The target was the CRISPR-associated protein Cas2 from Bacillales, possibly represented here by a single domain. Its binding site was a largely helical surface with adjoining loops, where charged side chains surrounded several nonpolar ones.

Target sequence: MASEVYVFSYVCAFKEDWTNRCIDERMSKLYDIRKIYHALYMIKTTKDVELLEKYLVECFDNKDAYFLVDITDKPNRYKNIDSTDITIWLDDI

Starting antibody Fv (VH and VL): VH: QVQLVQSGAEVKKPGSSVKVSCKASGGTISDAFVSWVRQAPGQGLEWMGWIFPAFDPTNYAQKFQGRVIITADESSNTAYMELNSLKSEDTAVYYCAKRKTGGRRGRRYEPPKYVEIWGQGTMVTVSS VL: DIVLTQTPLSLPVSLGDQASISCRSSQSLLYSNGNTYLHWYLQKPGQSPKLLIYKVSNRASGVPDRFSGSGSGTDFTLKISRVEAEDLGVYFCSQEGYKYPFTFGAGTKLELK

Predicted structure:
């Protein structure tokens, strides 16, 4: 099955070391991810976005916010962020 | 209604291995963490580890690291726990458990009240 | 490992009594995200554990409102306002968090006098 690429970003209502560690730990268990910046990830997966959301959501409290967006076939633009292979990774789907 | 049905009781010799299955019906195994918890006779509960079957990550209690393997097969809707190098102290009832969490209302996630479903348990007896 | 200490270990009651069970954690369970992942279970004889209360004070689906949970930090309490026969069994508190393993209290047996 073809992979899809998601952007996942979140904001905590306060500075929340626990939520950041929880998300980092859960991301570290995924096969094919890129951490772009604090609280900003790209995730490549063949799984449904609902399953990905369920995997991540328990790290958050009711005041935290996130976006999870499929960018596979959508216009996207970026300026180089500190990853020398991000363009290659995005194109390998 | 989601149910978890586990494989039958087993009698094992020290040094052998056991693999317990946990099959979901009335819903998917794939959409939440599945935990394995054991209870020795007359004793409390001991968490062994868990898996998120859709993505396969596992975490184990350090006590079982190196002896336990937790896996899942989405196509058969079944999770498995394998415990190797069995000792008499491993005699226990082994449970799988899963929560129903989260619901969608359009594009917004709306967490429901928790419902937690446990399998019926599998007695594993290790005797020399 | 986080140790959960329950008191009492045995709680004899008459039907209709109020019951109160304590769970004390060896470390604070208040995490920096504002959550506390302290749960309560009931295990009846010959049955699997059943979730009653999650995150200190939230009743699981289908749990009667005579069950309530409270507490913060290291000290937590489960109360049953009027004990019914179906409430008899062993009550466990549990904790989960970022660090493994998740742990359970030793249990409190709620039994008839």
């Amino acid at each position: 099955m073809a992979s899809e690429v998601y952007v996942f970003s979140y904001v905590c209502a306060f500075k929340e070391d626990w939520t950041n560690r929880c998300i980092d730990e859960r991301m570290s268990k995924l096969y094919d991810i890129r951490k772009i910046y604090h609280a900003l990830y790209m995730i490549k997966t063949t799984k449904d976005v609902e399953l990905l959301e369920k995997y991540l959501v328990e790290c958050f409290d009711n005041k935290d916010a996130y976006f999870l967006v499929d960018i596979t076939d959508k216009p996207n633009r970026y300026k180089n962020i500190d990853s020398t292979d991000i363009t290659i990774w995005l194109d390998d789907i | 209604q989601v149910q978890l049905v586990q494989s039958g009781a087993e009698v094992k010799k020290p040094g052998s291995s056991v693999k317990v299955s946990c099959k979901a019906s009335g819903g998917t195994i794939s959409d939440a963490f599945v935990s394995w918890v054991r209870q020795a006779p007359g004793q409390g509960l001991e968490w062994m580890g868990w898996i998120f079957p859709a993505f396969d990550p596992t975490n184990y209690a350090q006590k079982f690291q190196g002896r336990v393997i937790i896996t899942a097969d989405e196509s058969s809707n079944t999770a498995y726990m394998e415990l190797n190098s069995l000792k008499s102290e491993d005699t226990a009832v082994y449970y799988c458990a899963k929560r129903k969490t989260g619901g969608r209302r359009g594009r917004r996630y709306e967490p429901p009240k928790y419902v937690e479903i446990w399998g019926q348990g599998t007695m594993v007896t290790v005797s020399s | 490992d986080i140790v959960l200490t329950q008191t009492p270990l045995s709680l004899p009651v008459s039907l209709g009594d109020q019951a109160s069970i304590s769970c004390r954690s060896s470390q604070s369970l208040l995490y920096s995200n504002g959550n506390t992942y302290l749960h309560w279970y009931l295990q009846k004889p010959g049955q699997s554990p059943k979730l009653l209360i999650y995150k200190v004070s939230n009743r699981a689906s289908g749990v009667p409102d005579r069950f309530s949970g409270s507490g913060s930090g290291t000290d937590f309490t489960l109360k049953i306002s009027r004990v019914e026969a179906e409430d008899l069994g062993v009550y466990f508190c549990s904790q989960e968090g970022y660090k493994y393993p998740f742990t359970f209290g030793a249990g409190t047996k709620l039994e008839l006098k």

All structures and outcomes were computed from models of the complex, and none was measured. Heavy and light chain residues carry the prefixes H: and L:, target residues carry none, and numbering is sequential along each chain.

In the starting model, CDR-H2 covered a nonpolar patch, with H:F55 lying against L30, K47, L51, L52 and Y55. H:D31, H:E74 and H:R104 formed salt bridges with K54, K47 and E53, respectively, and the light chain gathered around W18. Each trial was compared with the best design so far, called the reference, which was initially this Fv.

Trial 1 made H:D31→P/H:F33→L in CDR-H1, where the aspartate had paired with K54 and the phenylalanine had rested against R26 and Y55. The result was a large predicted loss, and the reference was kept. The variant could not be placed reliably on the target. Removing a charge pair and an aromatic ring together may have left the loop too little to hold.

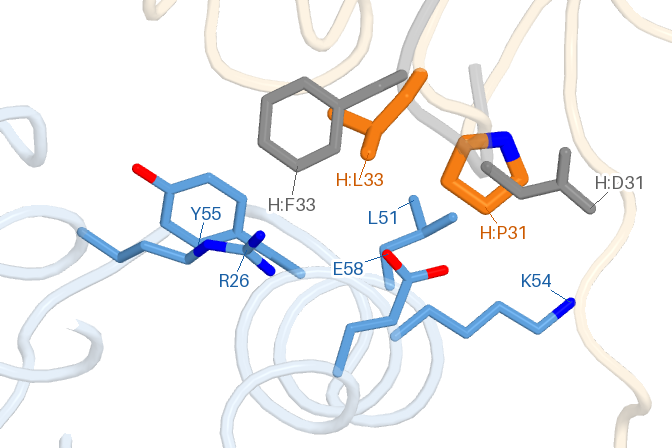
H:D31→P/H:F33→L overlaid on the reference pose near R26, K54 and Y55, with old side chains in gray, new ones in orange and target residues in blue. Dashes in these pictures mark polar contacts in a single prediction; the text goes by what most predictions agree on, which may be fewer bonds.

Trial 2 combined H:F33→Y/H:R108→G/H:Y109→F/H:K113→R. H:F33 had touched R26 and Y55; in CDR-H3, H:Y109 had touched E53 and V57, while H:R108 and H:K113 had no lasting contacts. Predicted affinity increased, and this variant became the reference. H:Y33 kept the ring contacts, reached E58, and hydrogen-bonded to R26 and the Y55 backbone. H:F109 lay along E50, E53 and K54 and bonded to Y66 through its backbone. H:G108 only grazed the target and H:R113 stayed free, but elsewhere H:P111 met D61 and L:Y100 bonded to R26. The added hydrogen bonds plausibly helped, although no single change could be credited.

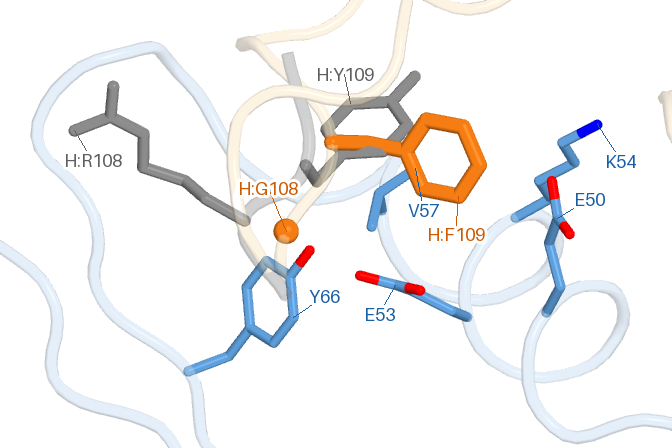
H:R108→G/H:Y109→F beside E50, E53, K54, V57 and Y66.

Trial 3 introduced H:R107→Y/L:Y31→F. The CDR-H3 arginine had only brushed E53, and the CDR-L1 tyrosine had only brushed W18. Binding was predicted to weaken sharply, so neither change was retained. No dependable pose emerged, a result that such marginal contacts did not explain.

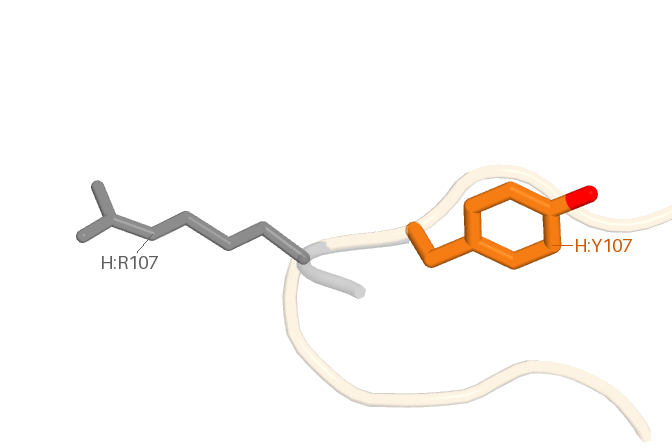
H:R107→Y, with no target residue near enough to be drawn.

Trial 4 tested H:S30→L/H:F55→R. The CDR-H1 serine had grazed L51, whereas H:F55 had occupied the patch around L30, L51, L52 and Y55. A large predicted loss ruled the pair out. The modelled placement became uncertain. The arginine was the likelier cause, since it would bring a positive charge among leucines and close to K47.

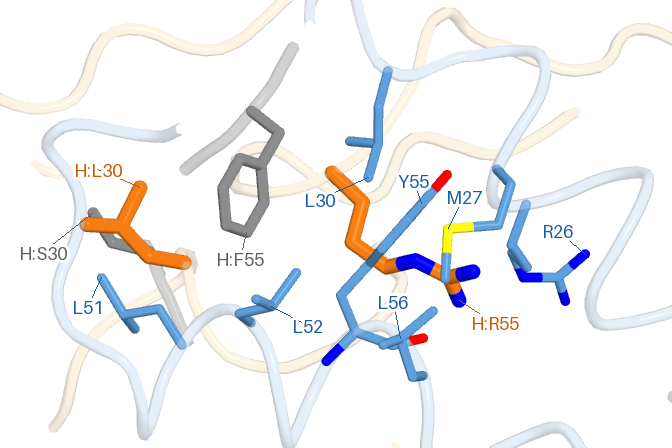
H:S30→L/H:F55→R overlaid on the reference pose near L30, L51, L52 and Y55.

Trial 5 changed two light chain residues, L:S32→A/L:Y98→F. The serine had skimmed the stretch from K15 to W18, and the CDR-L3 tyrosine had leaned on W18. Predicted affinity decreased, leaving the reference in place. L:A32 met F14 and L:F98 touched W18 and D61, but H:Y33 lost its hold on Y55 and H:W50 left R26. Removing the two hydroxyls may have resettled the light chain at the expense of heavy chain contacts.

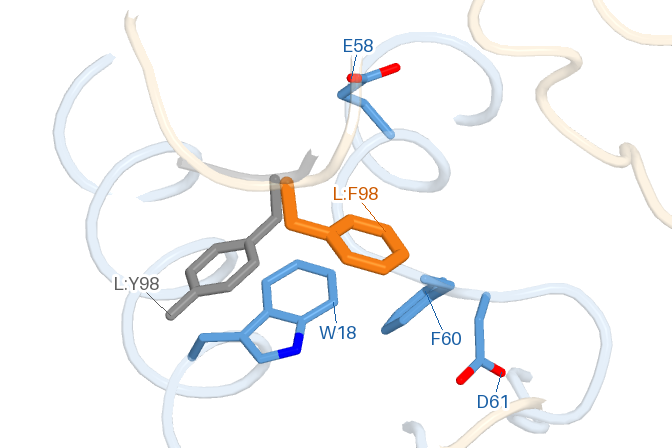
L:Y98→F near W18, F60 and D61, with the earlier binder overlaid on the new pose.

In trial 6, the changes were H:F52→Y/L:Y31→F. H:F52 in CDR-H2 had lain against K54 and Y55, and L:Y31 had been at the edge of W18. The pair was predicted to weaken binding greatly and was dropped. No reliable complex was obtained. An added hydroxyl might have fitted poorly beside Y55, but L:Y31→F had also been present in trial 3 and could have been responsible.

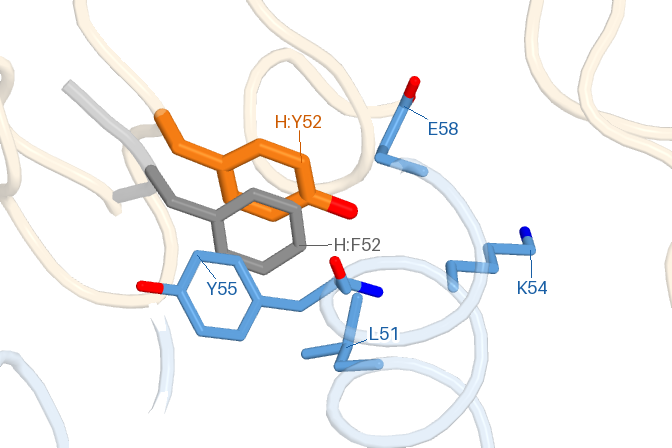
H:F52→Y beside L51, K54, Y55 and E58.

Trial 7 paired H:P111→D/L:Y98→F, replacing a CDR-H3 proline that sat against D61 and N62 and the tyrosine next to W18. Predicted affinity fell steeply, and the reference stood. The pose could not be defined with confidence. Because L:F98 had still allowed a pose in trial 5, suspicion fell on the aspartate, which D61 could have repelled.

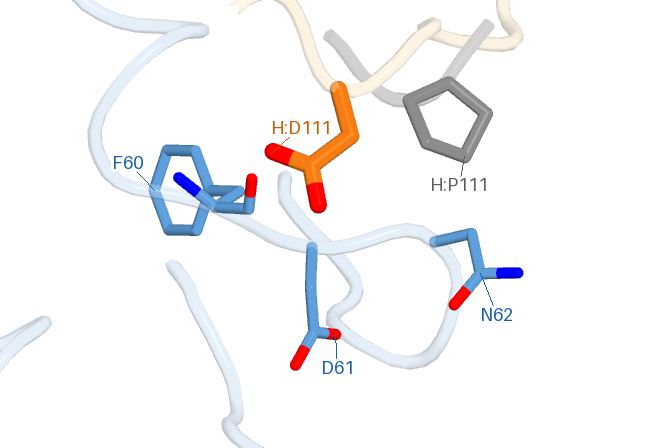
H:P111→D near F60, D61 and N62.

Trial 8 made H:F109→Y/L:Y98→I. H:F109 had contacted E50, E53, K54 and Y66, and L:Y98 had contacted W18. This gave a predicted loss and was not carried forward. H:Y109 kept the backbone bond to Y66 while trading E50 for V57, L:I98 touched W18 and C22, and H:R113 gained a salt bridge to E58. These contacts did not account for the loss, though isoleucine may have been a poorer partner for tryptophan than an aromatic ring.

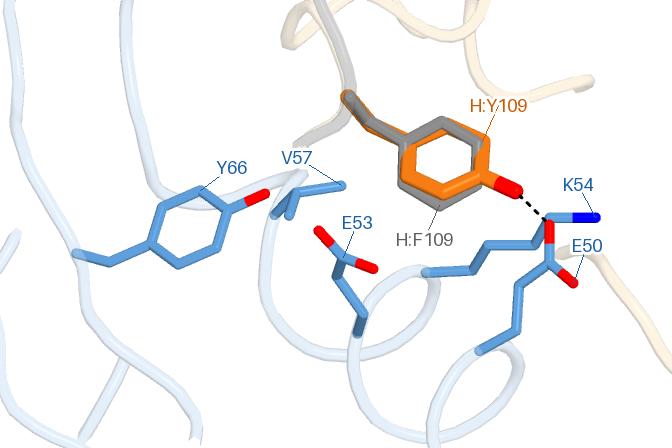
H:F109→Y among E50, E53, K54, V57 and Y66.

Trial 9 examined H:F109→K/L:K55→Y. The phenylalanine had lain along E50, E53 and K54, and the CDR-L2 lysine had formed a salt bridge with D61. The predicted loss was large, and both changes were discarded. H:K109 merely grazed V57, L:Y55 found no steady partner, and the pose shifted. Despite new contacts with E58 and D61, the binder lost those of H:Y33 with Y55, H:W50 with R26 and H:P111 with D61. Nearby glutamates apparently did not make lysine a substitute for the ring, and the broken salt bridge may have added to the cost.

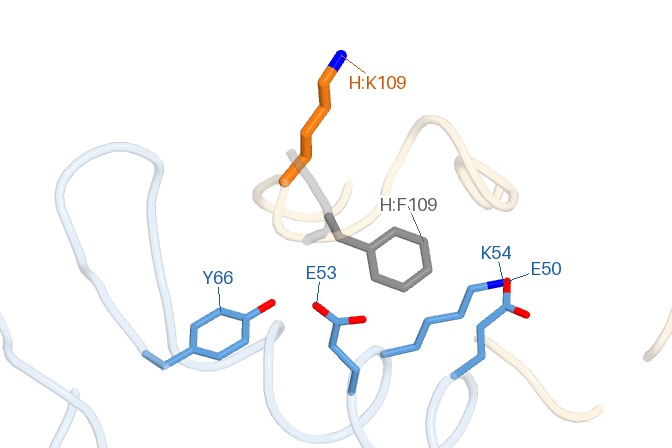
H:F109→K near E50, E53, K54 and Y66.

Trial 10 returned to CDR-H1 with H:S30→E/H:Y33→L. The serine had lightly touched L51, while the tyrosine had engaged R26, Y55 and E58. Binding was predicted to weaken, so the reference was unchanged. H:E30 rested on L51, but H:L33 retained only E58; the L:Y100 bond to R26 and the L:Y37 contact with W18 also disappeared. Together with trial 1, this suggested that leucine lacked the reach and flat surface needed between R26 and Y55.

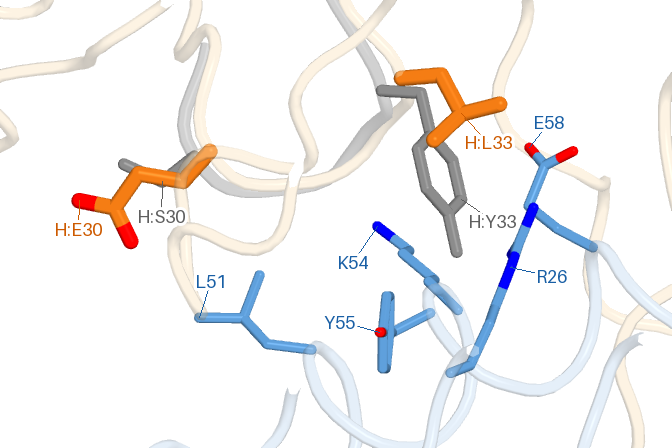
H:S30→E/H:Y33→L near R26, L51, Y55 and E58.

Trial 11 combined H:T58→I/H:F109→Y/L:Y31→N/L:Y100→L. The H:T58 backbone had bonded to K29, H:F109 had spanned E50, E53, K54 and Y66, L:Y31 had grazed W18, and L:Y100 had bonded to R26. The set brought a predicted loss and was set aside. H:Y109 made backbone bonds with E53 and Y66, and L:N31 touched W18, but H:I58 and L:L100 lost their partners. H:Y33 also left Y55, and H:W50 left R26. The loosened grip around R26 and K29 was a plausible cause.

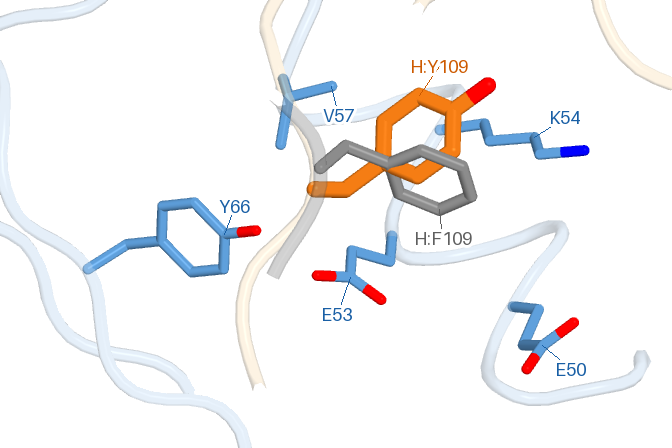
H:F109→Y beside E50, E53, K54, V57 and Y66.

Trial 12 replaced two prolines, H:P57→A/H:P112→E. The first, in CDR-H2, had touched K29 and Y55, and the second, in CDR-H3, had touched E58. A predicted gain made this the new reference. H:A57 preserved both contacts, H:E112 stayed only marginally in touch with E58, and L:Y37 left W18. The neighboring H:R113 now formed a salt bridge with E58, perhaps because the loop had more freedom. That bridge had also appeared in trials 8 and 9, so it did not ensure a gain by itself.

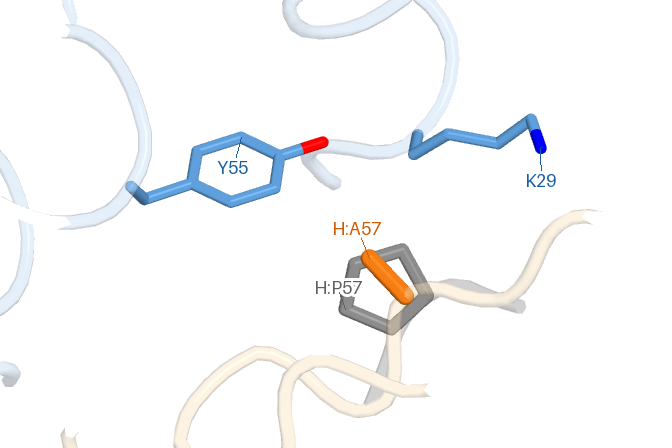
H:P57→A against K29 and Y55.

Trial 13 made H:N59→H/H:P111→V. The CDR-H2 asparagine had hydrogen-bonded to E25, and the proline had rested on D61. The pair was predicted to strengthen binding and was adopted as the reference. H:H59 kept the bond and also lay against E25, while H:V111 touched V57 and bonded to N62 through its backbone. Either could have helped: histidine offers a broader surface, and valine combines a nonpolar side chain with the backbone NH that proline lacks.

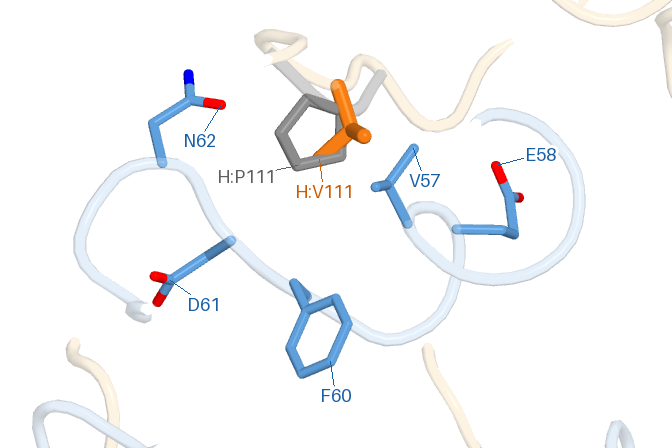
H:P111→V near V57, D61 and N62.

Trial 14 tested H:A54→R/H:G108→S. The CDR-H2 alanine had touched L51 and bonded to K47 through its backbone, and the glycine had skimmed E53 and Y66. Predicted affinity dropped markedly, and the variant was not kept. H:R54 placed its charge next to K47, and the H:E74 salt bridge to that lysine vanished. H:S108 made no lasting contact, and H:F109 lost E50 and Y66, although H:E110 gained a bond to N62. Charge repulsion and an altered CDR-H3 backbone may both have contributed.

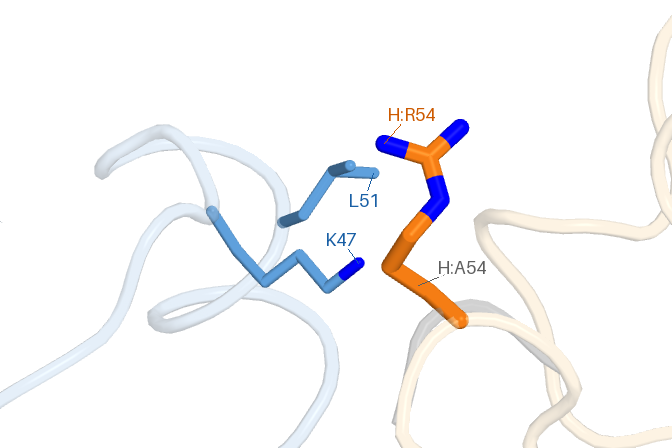
H:A54→R beside K47 and L51.

Trial 15 introduced H:F109→Y/L:Y31→R, where the phenylalanine had contacted E50, E53, K54 and Y66 and the tyrosine had lain against W18. Predicted affinity was essentially unchanged, and the reference was retained. H:Y109 kept those contacts, reached V57 and hydrogen-bonded to E50, while L:R31 exchanged W18 for a salt bridge with E16. Such exposed polar bonds may have added little, or their benefit may have been offset by leaving W18.

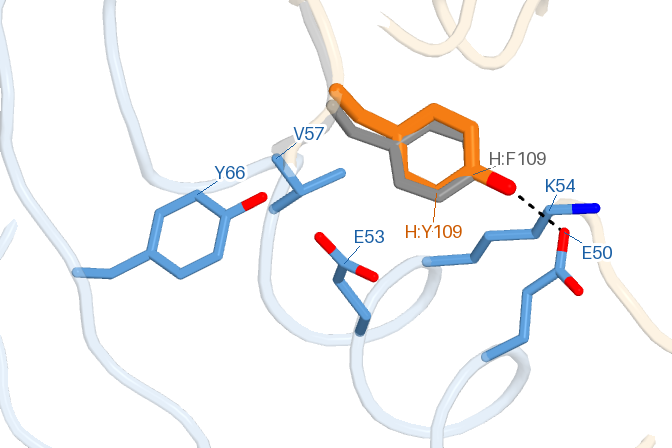
H:F109→Y near E50, E53, K54, V57 and Y66.

The best design overall was that of trial 13, which carried H:F33→Y/H:P57→A/H:N59→H/H:R108→G/H:Y109→F/H:P111→V/H:P112→E/H:K113→R. It showed a large predicted gain over the starting Fv, and its interface was modelled with confidence.

Final sequence: VH: QVQLVQSGAEVKKPGSSVKVSCKASGGTISDAYVSWVRQAPGQGLEWMGWIFPAFDATHYAQKFQGRVIITADESSNTAYMELNSLKSEDTAVYYCAKRKTGGRRGRGFEVERYVEIWGQGTMVTVSS VL: DIVLTQTPLSLPVSLGDQASISCRSSQSLLYSNGNTYLHWYLQKPGQSPKLLIYKVSNRASGVPDRFSGSGSGTDFTLKISRVEAEDLGVYFCSQEGYKYPFTFGAGTKLELK

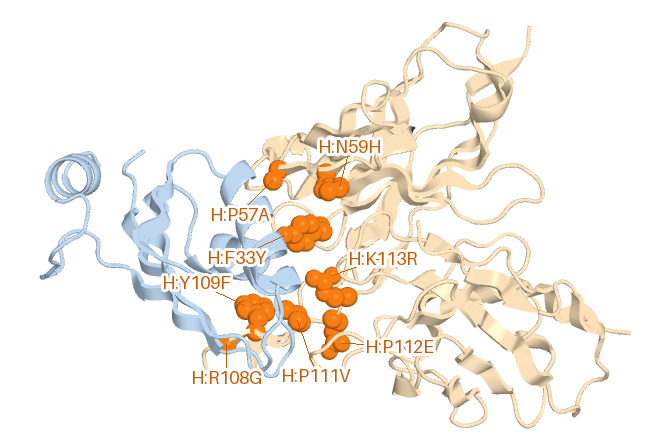
The whole final complex, with the target in pale blue, the binder in pale orange and side chains differing from the start as orange spheres.

Taken together, the predictions favored an aromatic core on the target's helices: phenylalanines at H:52 and H:55 around Y55 and the leucines, tyrosine at H:33 between R26 and Y55, and either ring at H:109 along E50, E53 and K54. Complementary charges surrounded this core, with H:D31 and H:E74 facing K54 and K47, H:R104 facing E53, and H:R99 and H:R113 facing E58. The favored design also had small residues at H:54, H:57 and H:108, histidine at H:59 against E25, and valine at H:111 between V57 and N62. Its light chain held W18 with L:Y31 and L:Y98, and D61 with L:N33 and L:N35. Although changes were never tested singly, the predictions argued against placing a positive charge beside K47 or in the leucine patch, placing a negative charge beside D61, and replacing the core rings with aliphatic or charged side chains.